Scientist: The target is a DUF4160 domain-containing protein from Pseudomonadota.

Target sequence: MLEPLEPKAGQPIPVGEDQSVDAAPFRVVMPTISMFYGIIVALMYEDNDRHHLPHFHVRYQDFKASIAIEDGRVLAGKFPPKQLKLVQAWVELHREDLFADWTLALNGEEPFRIAPLQ

Starting minibinder: NEEEAAEIEREYKRLVRKLIAIYRAQQAVLQELAGSDDPEERRELRRMLRGLRRRFKEVVEELEEVVARFDAQ

All structures and binding effects here are computed, and none of these binders has been made or measured.

In the first round, what do V16N and E64D do to binding?

Colleague: Predicted binding suffers badly, and no reliable pose emerges. In the starting binder, V16 on the first helix rests against target A89 and E92, while E64 on the second lies against target Y37 and hydrogen bonds to it. Asparagine may be too polar for the first spot, or aspartate too short for the second. The starting design remains the parent sequence.

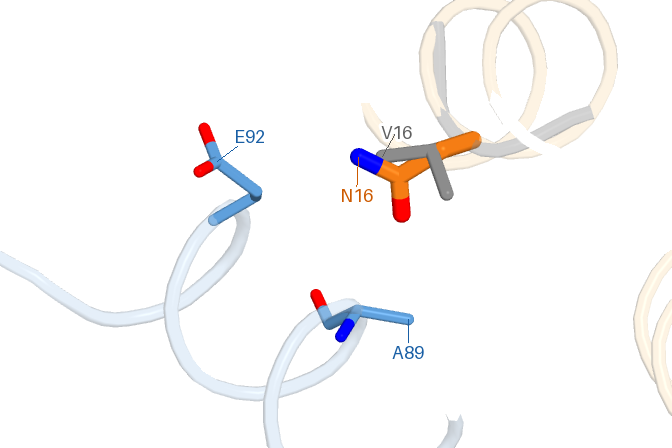
V16N overlaid on the parent's pose near target A89 and E92, with the old side chain gray, the new one orange and target residues blue. Throughout, dashed lines are the polar contacts of just the one model drawn; some don't hold up in repeat predictions, and the text doesn't count them.

Scientist: How do Y23L and F56A alter recognition of the target?

Colleague: Predicted recognition gets much worse, so both are dropped. Binder Y23 lay against target L93 and H94, and binder F56 against target L93 and Q118. Neither replacement keeps a steady contact, and the binder sits differently. Removing aromatic rings from both helices probably leaves that leucine poorly covered.

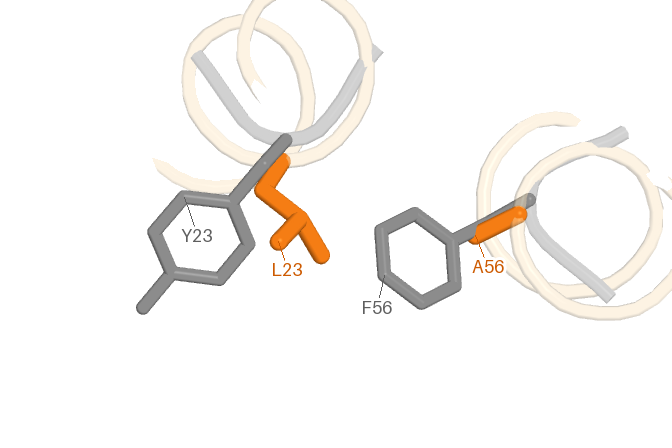
F56A and Y23L, with the old binder overlaid on the new pose and no target residue near enough to draw.

Scientist: Would F56N, V67E and F70E tighten or loosen the grip?

Colleague: Loosen it greatly, by prediction, leaving no trustworthy pose. Besides binder F56, this replaces V67, which nestles against target K82, K85 and L86, and F70, which leans on target K85. Glutamates might seem to suit lysines, but a lysine's stem is hydrocarbon, and losing so much nonpolar packing may outweigh any charge attraction. The parent sequence stands.

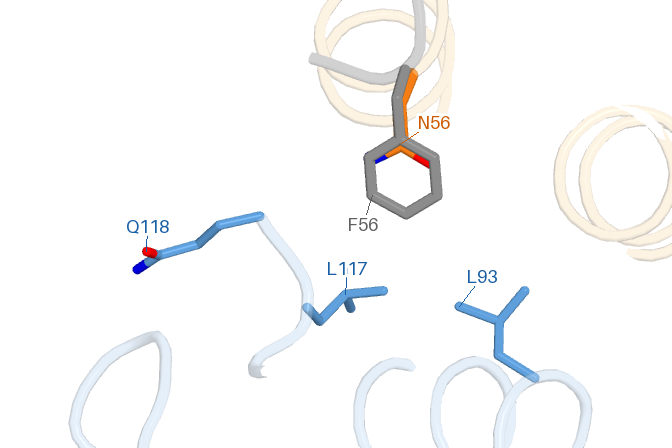
F56N overlaid on the parent's pose, with target L93, L117 and Q118.

Scientist: Does D71N improve, impair or maintain binding?

Colleague: It likely impairs it severely, with no dependable pose predicted. Binder D71, near the end of the second helix, touches target K82 and hydrogen bonds to its backbone. Asparagine is almost the same shape but neutral, which suggests the negative charge matters beside this lysine. D71 stays.

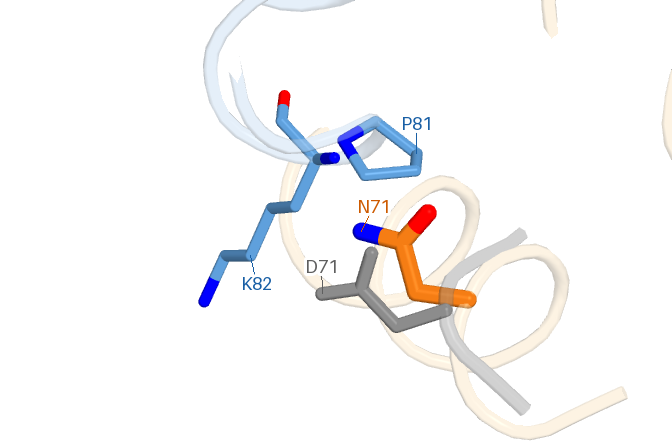
D71N overlaid on the parent's pose, with target P81 and K82.

Scientist: Is binding better or worse with L63K and F70L?

Colleague: Much worse, the prediction says, and the binder finds no convincing placement. Binder L63 only grazes target L86 and A89, but lysine there would bring charge to a nonpolar patch. F70L also removes the ring beside target K85. I can't separate their effects, and neither is kept.

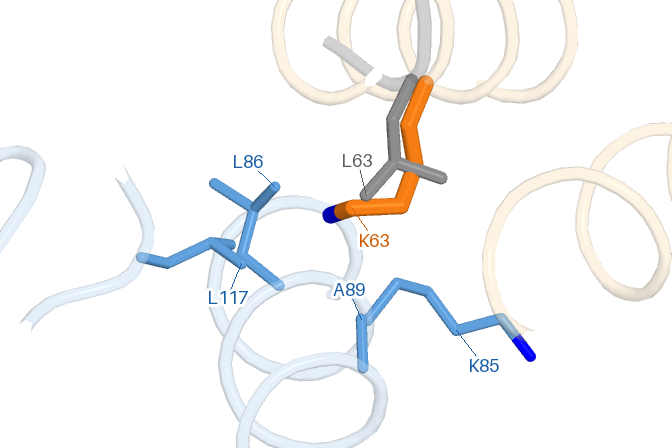
L63K overlaid on the parent's pose, with target K85, L86, A89 and L117.

Scientist: What effect do Y23K and A68D have?

Colleague: Predicted binding improves, and this becomes the parent sequence. Binder K23 gives up the tyrosine's packing on target H94, but still lies against target L93 and now hydrogen bonds to its backbone. Binder A68 scarcely reached target K82, whereas D68 packs against it and forms a salt bridge. Binder L19 also settles onto target L93, while binder I20, F56 and V60 lose touch with target L93, Q118 and Y37, respectively. Either new polar link could explain the gain.

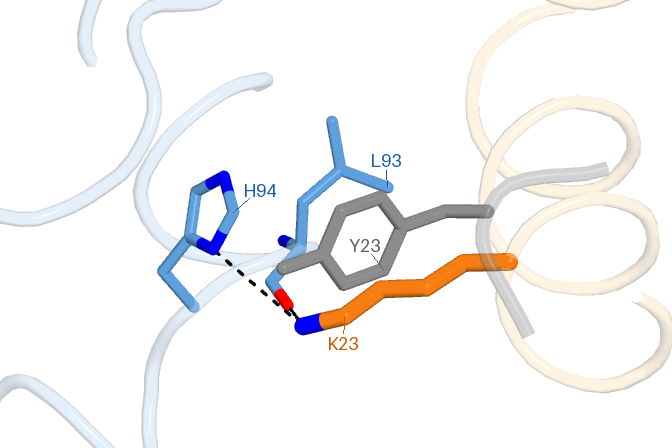
Y23K with target L93 and H94.

Scientist: How does recognition respond to Y12H and E64W?

Colleague: It worsens sharply in the prediction, so the parent sequence holds. Binder Y12 packs against target K85 and A89 and hydrogen bonds to their backbone, but the shorter histidine reaches only K85. Binder W64 spreads across target Y37, K82 and L86, without the glutamate's hydrogen bond. Some packing appears elsewhere, but binder K23 loses its backbone bond. The lost reach or the added bulk may unsettle the fit.

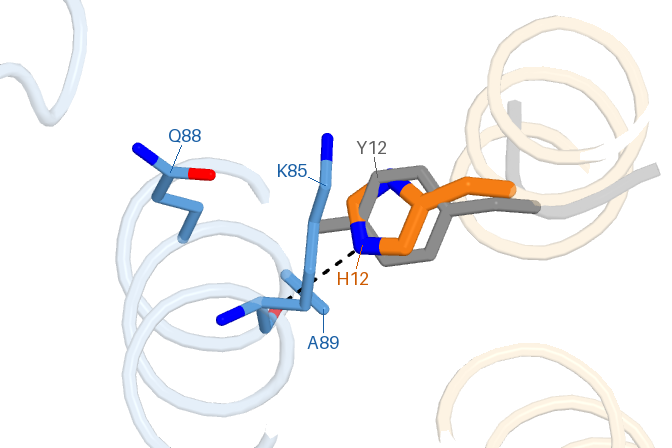
Y12H with target K85, Q88 and A89.

Scientist: Would D38G, M48Q and F70Q tighten or loosen the grip?

Colleague: Tighten it, by prediction, and all three enter the parent sequence. Binder positions 38, in the loop, and 48, on the second helix, have no lasting target contact before or after. Binder Q70 only brushes target K85, where phenylalanine packed, and binder V60 gains contact with target L117. These contacts don't readily explain the gain, though they show that position 70 can do without a ring.

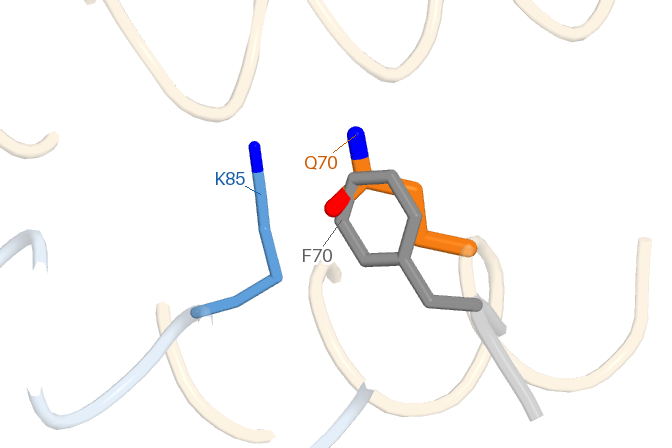
F70Q with target K85.

Scientist: Does Q31R improve, impair or maintain binding?

Colleague: It likely maintains predicted binding. This position on the binder's first helix makes no steady target contact with either side chain, so the added charge seems to have no partner. The parent sequence keeps Q31.

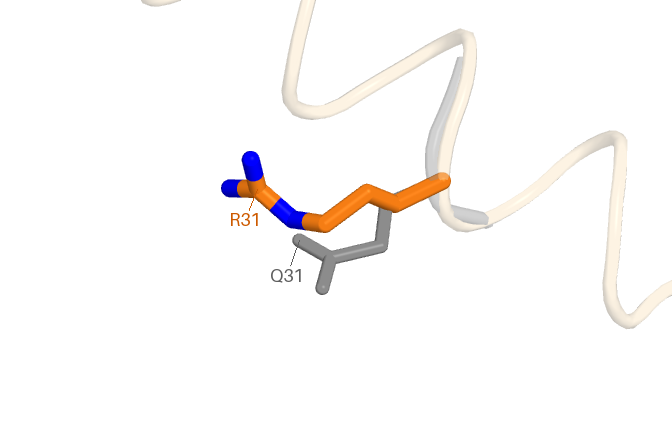
Q31R, with no target residue near enough to draw.

Scientist: Is binding better or worse with L19D?

Colleague: Far worse, most likely, and no credible pose is predicted. Binder L19 sits against target L93, leucine on leucine. Aspartate is shorter and charged, and hiding it from water against that surface would probably be costly. L19 stays.

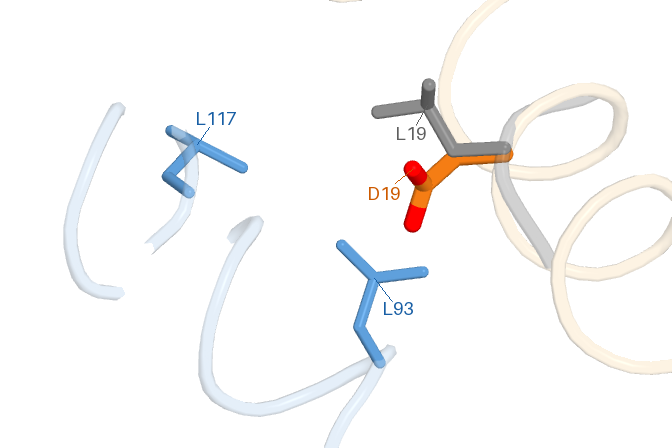
L19D overlaid on the parent's pose, with target L93 and L117.

Scientist: What does Y12L do to binding?

Colleague: Predicted binding suffers heavily, with no reliable pose, so Y12 stays. Leucine is nonpolar, but it lacks the flat ring that lies on target K85 and A89 and the hydroxyl that bonds to their backbone. Together with the histidine variant, this suggests the site needs tyrosine's reach and polar tip.

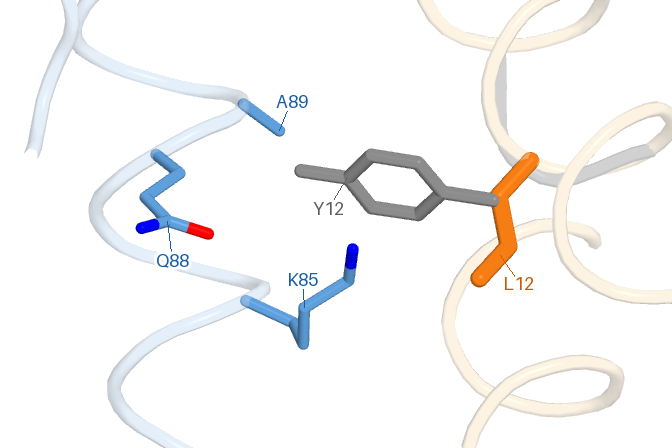
Y12L overlaid on the parent's pose, with target K85, Q88 and A89.

Scientist: How does R53M alter recognition?

Colleague: Predicted recognition is essentially unchanged. Neither arginine nor methionine holds a steady target contact at this position on the binder's second helix, so the charge appears dispensable. The parent sequence keeps R53.

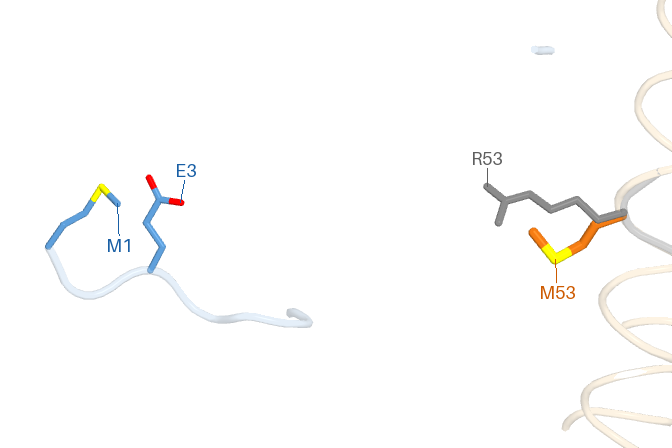
R53M with target M1 and E3.

Scientist: Would V16F and L19A tighten or loosen the grip?

Colleague: Loosen it drastically, with no dependable pose predicted. Phenylalanine may crowd target A89 and E92, where binder V16 fits, while alanine probably falls short of target L93, which binder L19 covers. Adding bulk at one position evidently doesn't make up for removing it a helical turn away. Both are discarded.

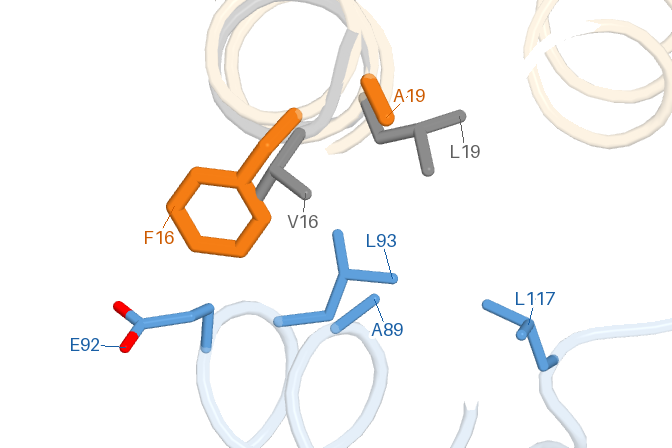
V16F and L19A overlaid on the parent's pose, with target A89, E92, L93 and L117.

Scientist: Do L30Y, L49F and V67A improve, impair or maintain binding?

Colleague: They are predicted to impair it greatly, and none is kept. Binder positions 30 and 49 stay clear of the target, and A67 still touches target K82 and K85, as valine did. But the pose shifts: binder K23 loses its bond to target L93, and binder E64 slides from target Y37 toward K82 and L86. The smaller alanine could allow that, or the new rings could disturb the binder's own packing.

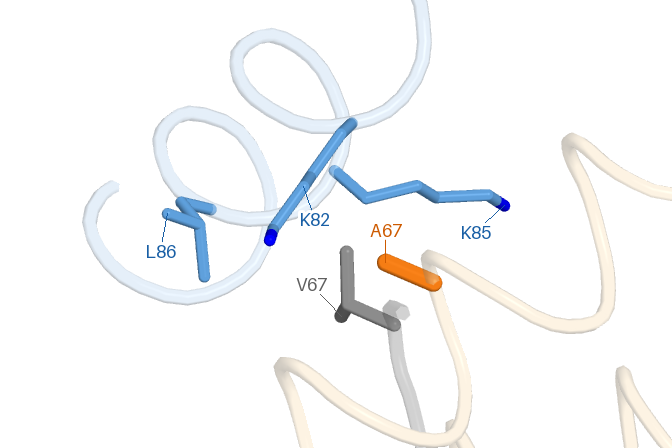
V67A with target K82, K85 and L86.

Scientist: Is binding better or worse with L19E, Q27R and V60A?

Colleague: Much worse by prediction, with no convincing pose, so the parent sequence stands. Binder Q27 had no steady target contact to lose. L19E puts charge against target L93, and V60A trims the side chain resting on target L117. The earlier aspartate makes position 19 a suspect, but the others may contribute.

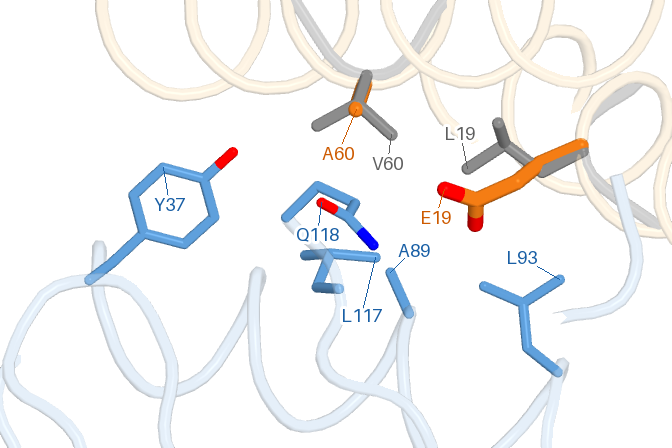
V60A and L19E overlaid on the parent's pose, with target Y37, A89, L93, L117 and Q118.

Scientist: What effect does E64L have?

Colleague: Predicted binding improves, and L64 joins the parent sequence. The binder gives up its hydrogen bond to target Y37, but leucine still packs on that ring and also reaches target L86. A moderately sized nonpolar side chain seems to suit this patch better than a charged one. Tryptophan reached these residues too, but it is much bulkier and came with Y12H.

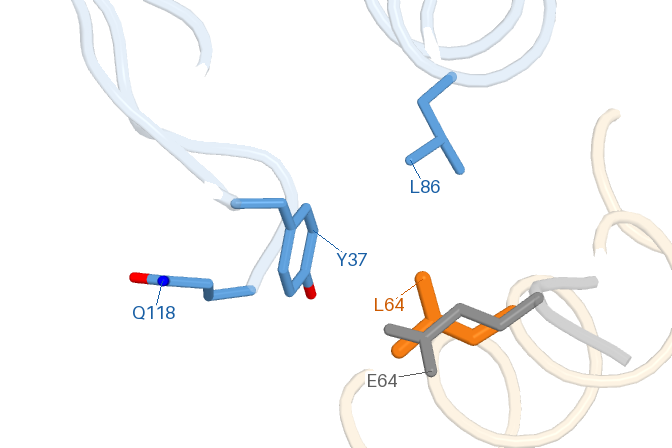
E64L with target Y37, L86 and Q118.

Scientist: How does R54M alter recognition?

Colleague: It stays about the same in the prediction. This position on the binder's second helix has no lasting target contact with either side chain, which probably explains the tolerance. R54 remains.

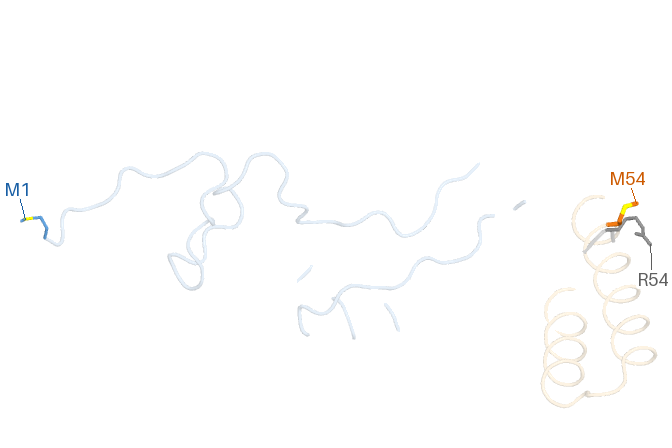
R54M with target M1.

Scientist: Would L30A, R53G and L64V tighten or loosen the grip?

Colleague: Neither, the prediction suggests, so the parent sequence is retained. Binder position 30 remains out of contact. Binder R53 hydrogen bonds to the backbone of target Q118 in the current parent, and glycine loses that. Binder V64 keeps target Y37 but not L86, while binder V60 picks up Y37. The lost contacts may be minor, or offset by that repacking.

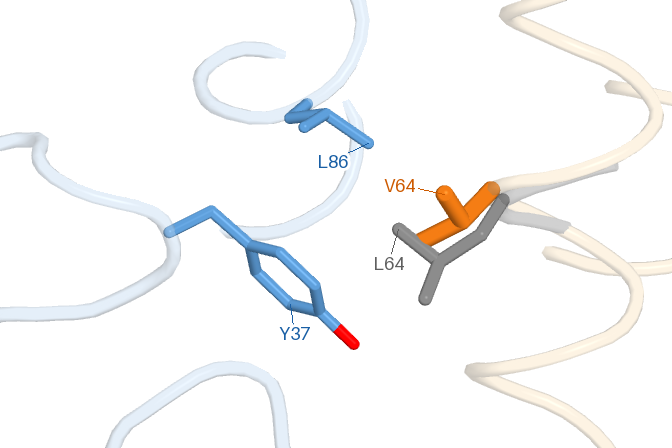
L64V with target Y37 and L86.

Scientist: Does L45E improve, impair or maintain binding?

Colleague: It likely maintains predicted binding. Early in the binder's second helix, neither leucine nor glutamate engages the target steadily, so charge seems tolerated here, unlike at position 19. L45 stays.

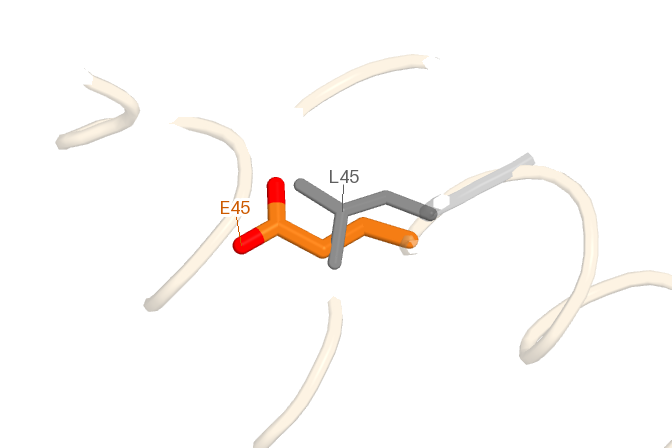
L45E, with no target residue near enough to draw.

Scientist: Which design is best overall?

Colleague: The one carrying Y23K, D38G, M48Q, E64L, A68D and F70Q. It is predicted to bind far better than the starting design, with a confidently modelled interface.

Its sequence is: NEEEAAEIEREYKRLVRKLIAIKRAQQAVLQELAGSDGPEERRELRRQLRGLRRRFKEVVEELLEVVDRQDAQ

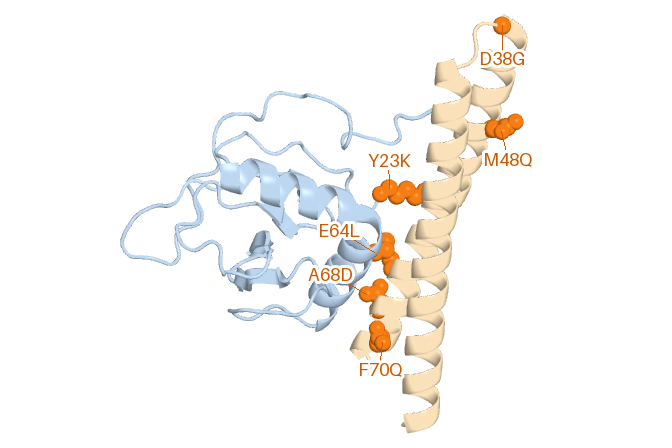
The whole final complex, with the target pale blue, the binder pale orange and side chains that differ from the start as orange spheres.

Scientist: What does this target want from a binder?

Colleague: The predictions favor a nonpolar center with polar links around it. On the binder's first helix, that means tyrosine at 12 for target K85 and A89, compact V16 beside target A89 and E92, and L19 and I20 against target L93. At the edges, binder E9 pairs with target K85, and binder K23 bonds to target H94 and the L93 backbone.

On the second helix, they favor F56 and V60 over target L93, L117 and Q118, leucine or perhaps valine at 64 against target Y37, and V67 against target K82, K85 and L86. Aspartates at binder 68 and 71 suit target K82. Binder positions 31, 45, 53 and 54 tolerate the changes tried.

The clearest things to avoid are negative charge at binder 19, replacing Y12 with leucine and neutralizing D71. The predictions also disfavor shrinking or adding polarity to the central nonpolar side chains, or enlarging V16, though that evidence comes from combined changes.